# Side-chain swaps in a minibinder against ParB

The target is the chromosome partitioning protein ParB from the Bacteroidota/Chlorobiota group.

Target sequence: MPVATRSLIVLGFLSLPLLARGQSYTGTGHAVRDGDTIRLLRDTGQIVQVDLYGIDAPELGQPYGVKAARAVRRAVFKKRVRAVAEGRDEDGRPLFVLRVDDQVLNEQLIRTGRAWWDRPRATRDDRLRRLEQQARADHRGLWAQPDPVPPWKWRAEKEGL

Starting minibinder: MSDSKEVKRIIKLLSKLSYAEKKRLMEAIRIALNTGIPPDDELPEGMSEDAEMAFFKIQALNEEELIDVKEKLQKMIEEDEKQ

A model of the two together, with the target as the first chain:
């Protein structure tokens, strides 16, 4: 429009959490860094990093870490996926709910004992909480180990905290 | 040359691998550098956990770091071939 009229809209745009929920990537599982970090090849040709909302997988060097990463790779590699932004990490980067073959990968990883519920970032997510409780009770995946150390504790111990 | 702590950790990991495992990872690195795309193959069954860990860690590297790892891995392979 060539004319800057009196339609200077003072109704500002609220860039509140809507931005986080508005982001959606559709494409193909491209690569996996660890049990909660995926690289996605978008339909646009762009490769993007997708950090999974509400879960915390074992570090690669931690017990079960490679097994968790392998499970994620088997679930996403060369498969059509949809990543929908659900929240942000401490650095403001978006976190995603990832759907593959009509299943929510985030929930599947918790249900099968391949990750912890990330309580600080998903405090009110009763579904993730219940799935973790069930995985623990059934000794699934990492919960079959005789005293699994959560990743945040593992990281703190490596830093001497 | 970049001496990131991550490169040093990966080099230590690679030094533990069998000759066959080093060769497979070298091929994956070459493909990634040439195309920017990881290999199509599913992660091979029968790789040790150390080899799988190296595979995942390599995917986090920038191009400079990946070139550095490639060069150091090549030297390890050449040493194995002298035996």
């Amino acid at each position: 429009m060539p004319v800057a009229t009196r339609s200077l809209i003072v109704l500002g745009f609220l860039s509140l959490p809507l931005l986080a929920r508005g982001q959606s990537y559709t494409g193909t599982g491209h690569a996996v860094r660890d049990g909660d970090t995926i690289r996605l090849l978008r339909d646009t040709g762009q490769i993007v990093q997708v950090d999974l909302y509400g879960i915390d997988a074992p570090e690669l060097g931690q017990p079960y870490g490679v097994k968790a990463a392998r499970a994620v790779r088997r679930a996403v590699f060369k498969k059509r996926v949809r990543a929908v932004a659900e929240g942000r990490d401490e650095d403001g980067r978006p976190l995603f709910v990832l759907r593959v073959d009509d299943q929510v990968l985030n929930e599947q990883l918790i249900r099968t004992g391949r990750a912890w519920w990330d309580r600080p970032r998903a405090t009110r997510d009763d579904r993730l909480r219940r799935l973790e409780q069930q995985a623990r009770a059934d000794h699934r995946g990492l919960w079959a180990q005789p005293d699994p150390v959560p990743p945040w504790k593992w990281r703190a111990e490596k830093e001497g905290l | 040359m970049s001496d990131s702590k991550e490169v040093k950790r990966i080099i230590k990991l690679l030094s533990k691998l069998s000759y066959a495992e080093k060769k497979r990872l070298m091929e994956a690195i070459r493909i990634a550098l040439n195309t920017g795309i990881p290999p199509d193959d599913e992660l091979p069954e029968g790789m040790s956990e150390d080899a799988e860990m190296a595979f995942f860690k390599i995917q986090a590297l920038n191009e400079e770091e990946l070139i550095d790892v490639k060069e150091k891995l090549q030297k390890m392979i050449e040493e194995d071939e002298k035996q």

All structures and changes in binding described here are computed predictions, not measurements.

1. K57I/A60E, in helix 3 of the binder, leaves predicted binding essentially unchanged. Ile57, like the lysine before it, only grazes target Leu60. Glu60 keeps alanine's packing against target Arg33 and adds salt bridges to Arg33 and Arg39, while binder Glu42 loses its bridge to target Arg74. The new ion pairs bring no net gain, and the starting sequence remains the working design.

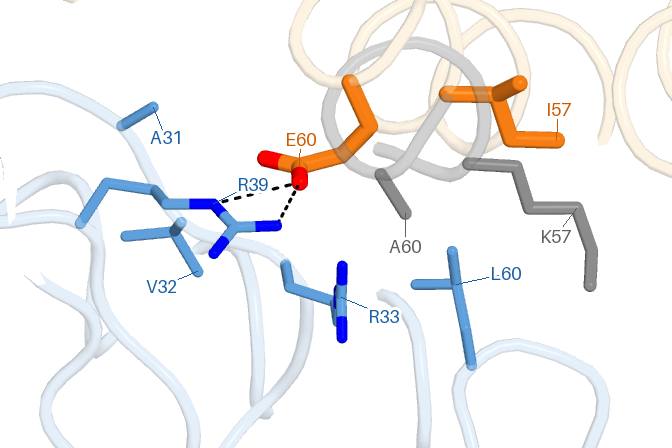
K57I/A60E near target Ala31, Val32, Arg33, Arg39 and Leu60, with old side chains in gray, new ones in orange and target residues in blue. Throughout, dashed lines are the polar contacts of just the one model drawn; a bond that most other predictions lack is treated as absent in the text.

2. L43E/M53R comes out level with the working design in the prediction and is not kept. Loop position 43 makes no lasting target contact as either residue. In helix 3, Arg53 lies against target Leu60, Gly61 and Val66, as methionine does, and adds a hydrogen bond to the Leu60 backbone. Arginine's long aliphatic stem probably stands in for methionine.

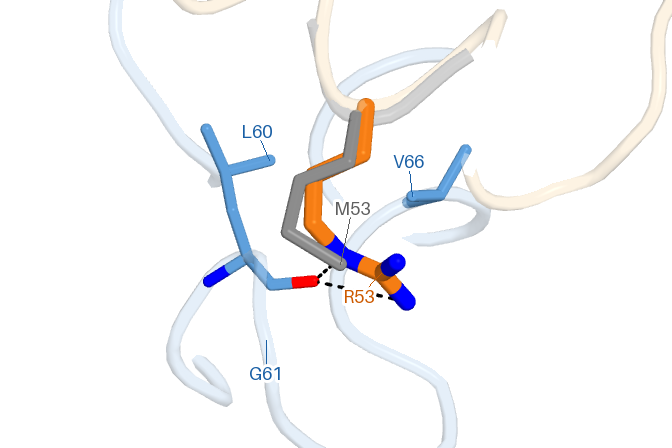
M53R beside target Leu60, Gly61 and Val66, with the old binder overlaid on the new pose.

3. F55K is predicted to bind worse. Phe55, in helix 3, rests against target Arg73, and the lysine mutant cannot be placed reliably on the target. An aromatic ring is a good partner for an arginine side chain, so the swap likely trades useful packing for repulsion between positive charges.

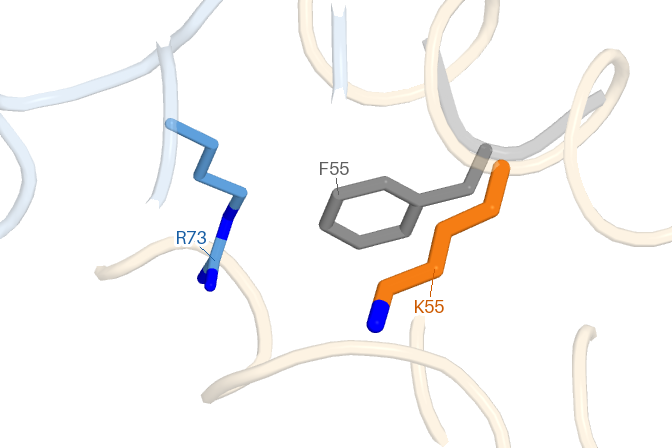
F55K beside target Arg73.

4. With M53E, predicted binding is about the same, and the working design keeps Met53. Glutamate retains the contact with target Leu60 but gives up Gly61 and Val66, which suggests that position 53 need not cover that whole patch.

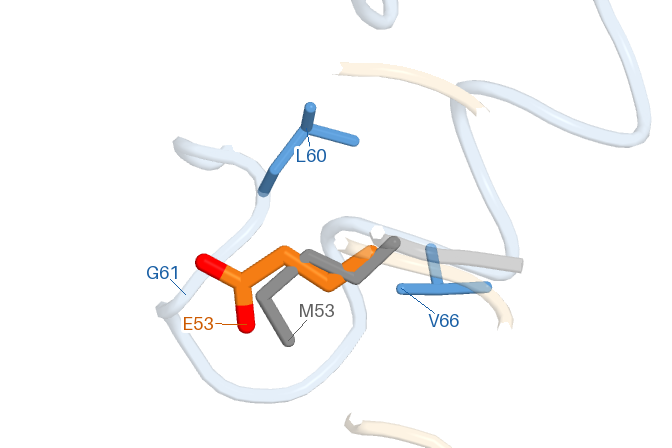
M53E with target Leu60, Gly61 and Val66.

5. M53N is predicted to diminish binding. No dependable pose shows what becomes of methionine's contacts with target Leu60, Gly61 and Val66. Since arginine and glutamate are tolerated, polarity alone is an unlikely cause. Asparagine may be too short, putting its amide where the longer residues offer methylene groups.

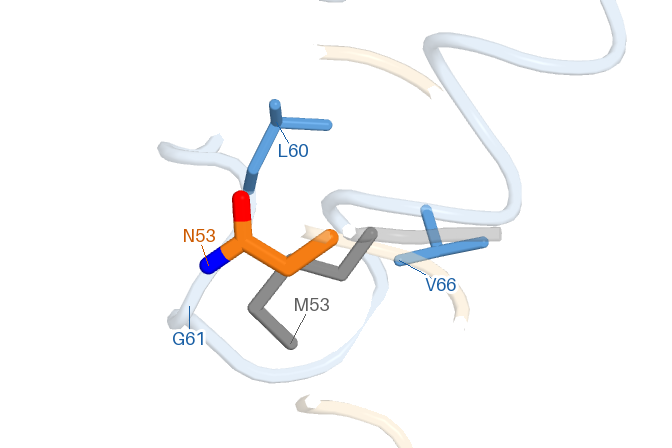
M53N with target Leu60, Gly61 and Val66.

6. E45Y/F56V comes out behind in the prediction. In the working design, loop residue Glu45 forms a salt bridge with target Arg74, and Phe56 of helix 3 nestles among target Leu60, Val66, Ala69, Arg70 and Arg73. The mutant's placement is uncertain. Tyrosine lacks the charge for the bridge and valine lacks the ring's reach, so either swap could be responsible.

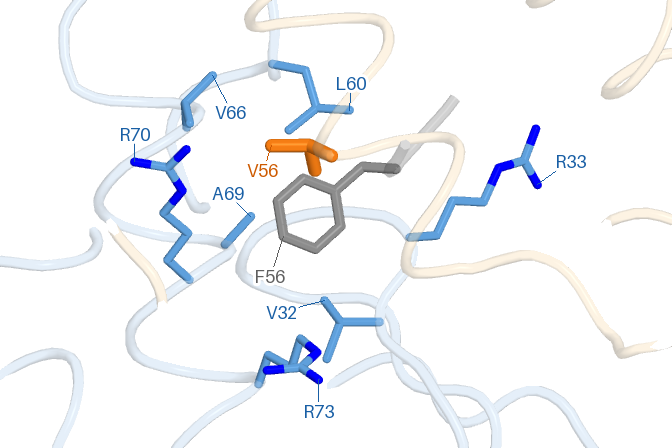
F56V among target Val32, Arg33, Leu60, Val66, Ala69, Arg70 and Arg73.

7. D40L makes no appreciable difference to predicted binding and is set aside. In the binder's loop, Asp40 lies against target Lys78, whereas leucine touches both Lys78 and Phe77. Binder Gln59 also gains a backbone hydrogen bond to target Arg39, but the bridge from binder Glu42 to target Arg74 disappears. These gains and losses may cancel.

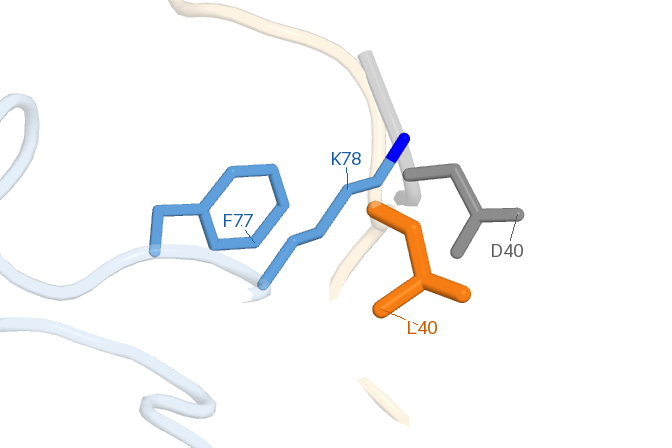
D40L beside target Phe77 and Lys78.

8. D41E/Q59K is predicted to bind far worse. Loop residue Asp41 only brushes target Arg73, and Gln59 of helix 3 only brushes target Ala31 and Val32. Such light contacts do not explain the loss, and the mutant has no trustworthy pose. An added lysine may be unwelcome on this arginine-rich surface, but its effect cannot be separated from that of Glu41.

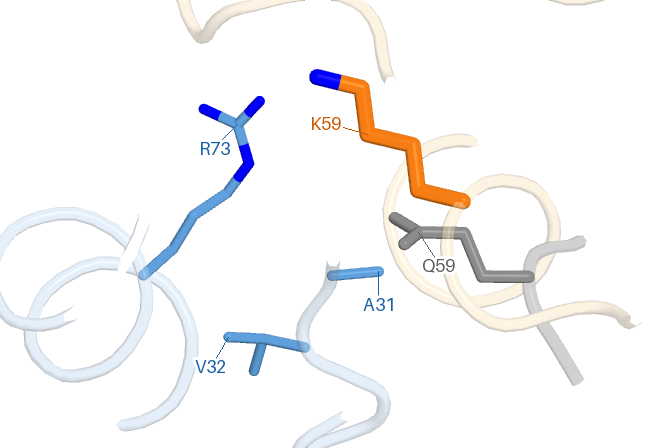
Q59K near target Ala31, Val32 and Arg73.

9. Predicted binding is reduced by M53W. The mutant's position on the target is unresolved, but a broad, rigid indole may fit poorly where methionine bends along target Leu60, Gly61 and Val66. Together, the swaps at position 53 suggest a preference for a long, flexible side chain.

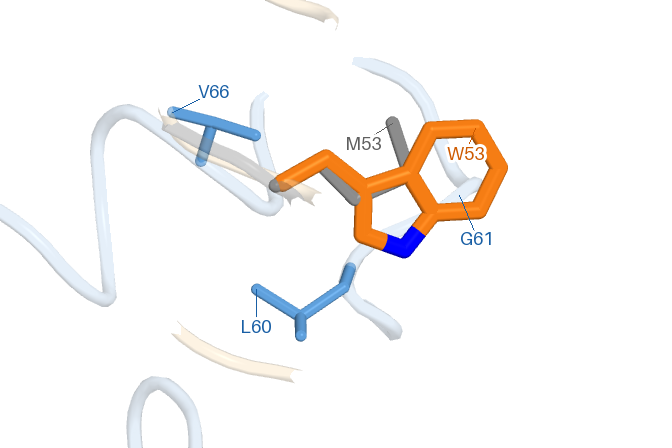
M53W near target Leu60, Gly61 and Val66, with the mutant overlaid on the earlier design's pose.

10. D40I leaves predicted binding where it was, so Asp40 stays. Like leucine, isoleucine adds target Phe77 to the existing contact with Lys78. Extra hydrophobic surface at this loop position appears to be worth little.

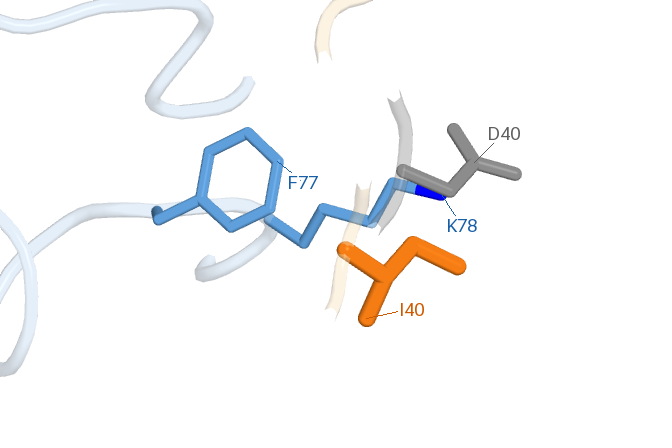
D40I beside target Phe77 and Lys78.

11. M53L/F56W falls behind the working design in the prediction. Met53 and Phe56 sit a helical turn apart and share target Leu60 and Val66, while the mutant yields no reliable arrangement. Branching at position 53 or a larger ring at 56 could disturb this joint packing, but neither swap is tested alone.

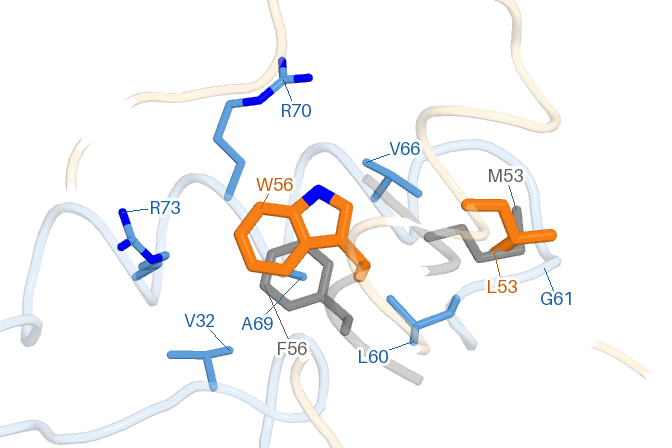
M53L/F56W among target Val32, Leu60, Gly61, Val66, Ala69, Arg70 and Arg73.

12. A60W is predicted to boost binding greatly, and the mutant becomes the working design. From helix 3, Ala60 reaches only target Arg33. Trp60 spreads across the target's strand residues Ala31, Val32, Arg33, Thr37, Ile38 and Arg39 and makes a backbone hydrogen bond to Arg39. Binder Glu42 also gains packing against target Arg74. The indole probably succeeds by covering nonpolar surface and arginine side chains that a methyl group leaves exposed.

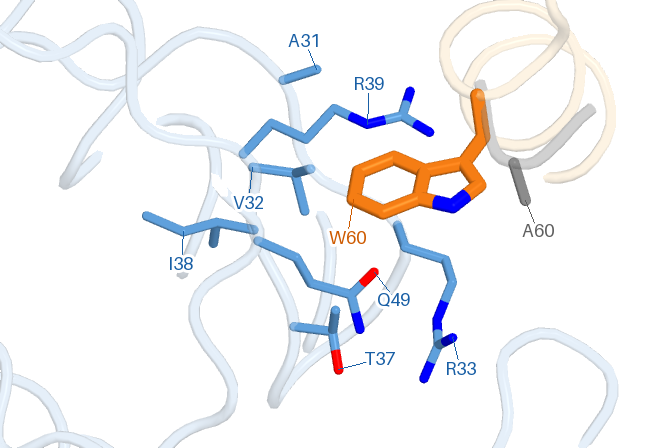
A60W with target Ala31, Val32, Arg33, Thr37, Ile38, Arg39 and Gln49.

13. With D41S/F56V, predicted binding is sharply reduced. Phe56 in the working design contacts target Val32, Leu60, Ala69, Arg70 and Arg73. Valine reaches only Arg33 and Leu60, and the binder shifts on the target. Ser41 does more than aspartate, lying against target Arg73 and Phe77 with a backbone hydrogen bond to Arg73, but binder Pro38 and Pro39 lose contacts with those same residues. Both mutants carrying F56V fare poorly, which points to the missing ring without isolating it.

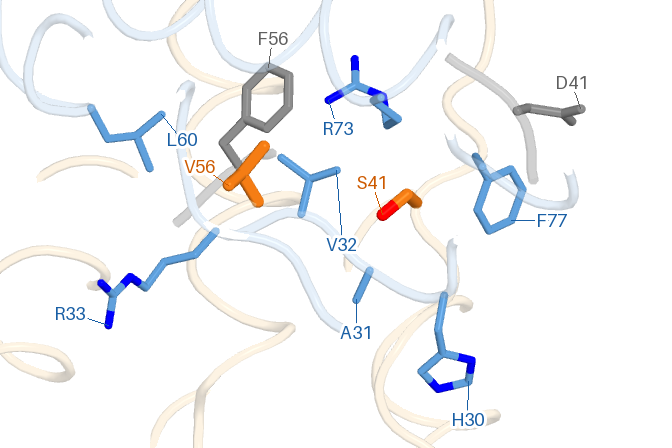
D41S/F56V with target His30, Ala31, Val32, Arg33, Leu60, Arg73 and Phe77.

14. The E52T mutant is predicted to bind worse. Glu52, in helix 3, leans on target Val66 and forms a salt bridge with Arg70. Threonine touches both but offers Arg70 only a hydrogen bond from an uncharged group. Loss of the ion pair is the likely cost, although the binder's loop also changes: Asp41 and Leu43 gain contacts with target Arg73 and Arg70, respectively, and Glu42 loses its packing against Arg74.

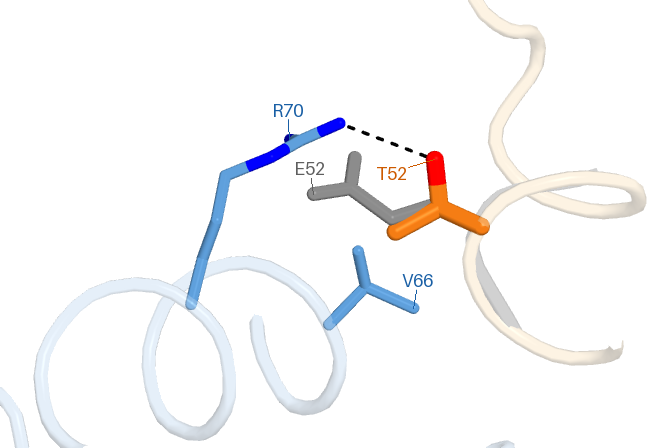
E52T beside target Val66 and Arg70.

15. W60D comes out far behind in the prediction. Aspartate forms salt bridges with target Arg33 and Arg39, but of tryptophan's broad packing only the Arg33 contact survives, and the backbone hydrogen bond is gone. As Glu60 in the first mutant also suggests, pairing charges here seems worth much less than covering the strands, perhaps because the charged groups must shed water to meet.

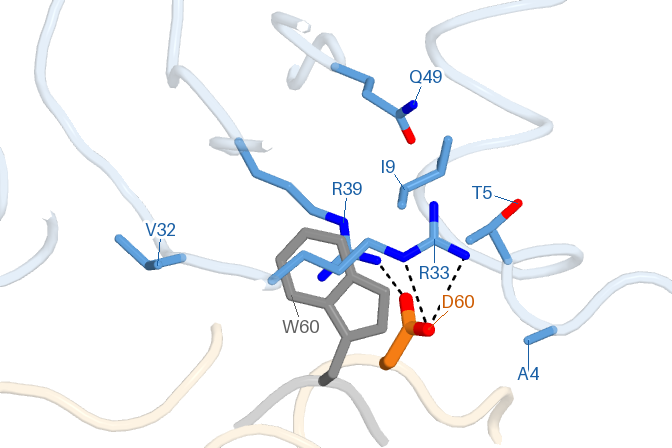
W60D with target Ala4, Thr5, Ile9, Val32, Arg33, Arg39 and Gln49.

16. Predicted binding is improved by P44L/Q59M, and both swaps join Trp60 in the working design. In the loop, Pro44 has no stable target contact and Leu44 merely skims target Arg73. In helix 3, Met59 skims target Ala31 and Arg39, much as glutamine does. These contacts do not explain the gain, and the larger changes lie elsewhere in the loop. Binder Gly36 gains a backbone hydrogen bond to target His30, Ile37 meets target Phe77, and Asp41 forms a salt bridge with target Arg73. Meanwhile, Asp40 stops packing against target Lys78 and Glu42 lets go of target Arg74. Removing proline may allow the loop to resettle, but neither swap can be credited alone.

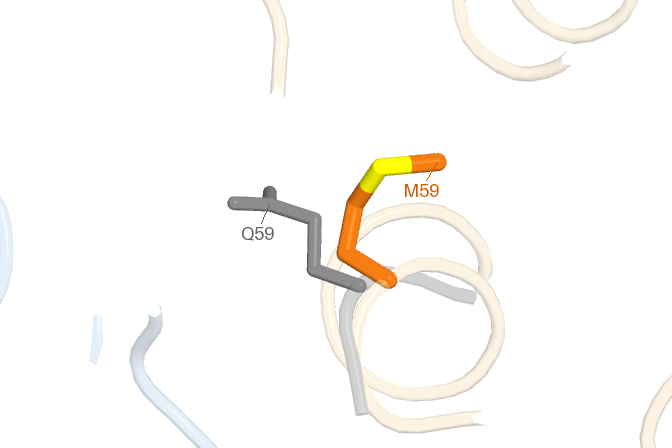
Q59M, with the old binder overlaid on the new pose and no target residue near enough to draw.

17. L44Q/W60D is predicted to diminish binding and is not kept. Gln44 engages target Arg73 more closely than leucine does, through packing and a hydrogen bond. Asp60 again exchanges tryptophan's coverage for salt bridges with target Arg33 and Arg39. Binder Gly36 loses its bond to target His30, and binder Glu49 its bridge to target Lys67. Given the outcome of W60D alone, the missing indole is the probable cause.

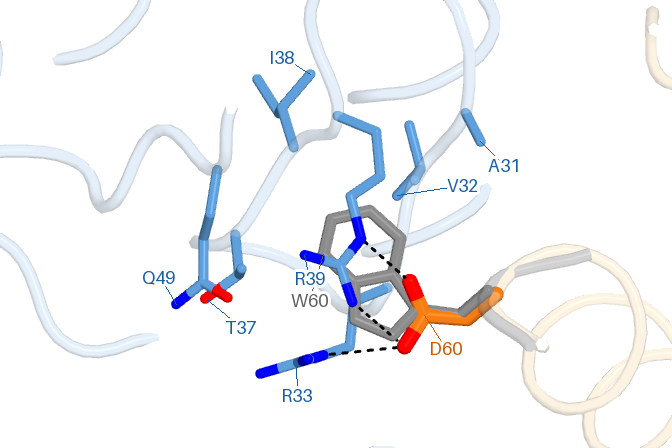
W60D with target Ala31, Val32, Arg33, Thr37, Ile38, Arg39 and Gln49.

The best design of the series carries P44L/Q59M/A60W. It is predicted to bind far better than the start, and its interface is modelled with confidence.

Final sequence: MSDSKEVKRIIKLLSKLSYAEKKRLMEAIRIALNTGIPPDDELLEGMSEDAEMAFFKIMWLNEEELIDVKEKLQKMIEEDEKQ

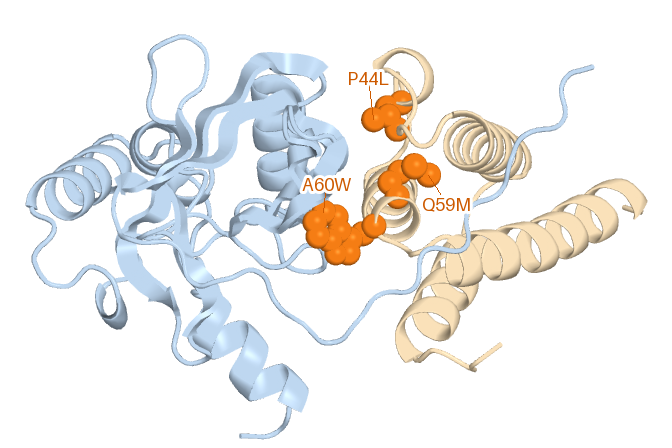
The whole final complex, with the target in pale blue, the binder in pale orange and side chains that differ from the start as orange spheres.

Against this arginine-rich face of ParB, the predictions favor aromatic side chains along binder helix 3. The clearest case is Trp60, covering the target strands around Arg33 and Arg39. Phe55 is favored against target Arg73, and Phe56 appears to suit the hollow between target Val32, Leu60, Ala69, Arg70 and Arg73, although that evidence comes only from paired swaps. Position 52 does better with glutamate to pair with target Arg70, while position 53 accepts long, flexible side chains, charged or not, beside target Leu60.

The binder's loop supports the helix with backbone hydrogen bonds to target His30 and Arg73, packing against Phe77, and aspartates paired with Arg73 and Lys78. Binder Leu44 and Met59 are favored as a pair, whereas leucine or isoleucine at position 40 adds no predicted benefit. The predictions argue against small or acidic residues in place of Trp60, lysine at 55, and asparagine or tryptophan at 53. Less directly, they also argue against resizing Phe56 or placing lysine at 59.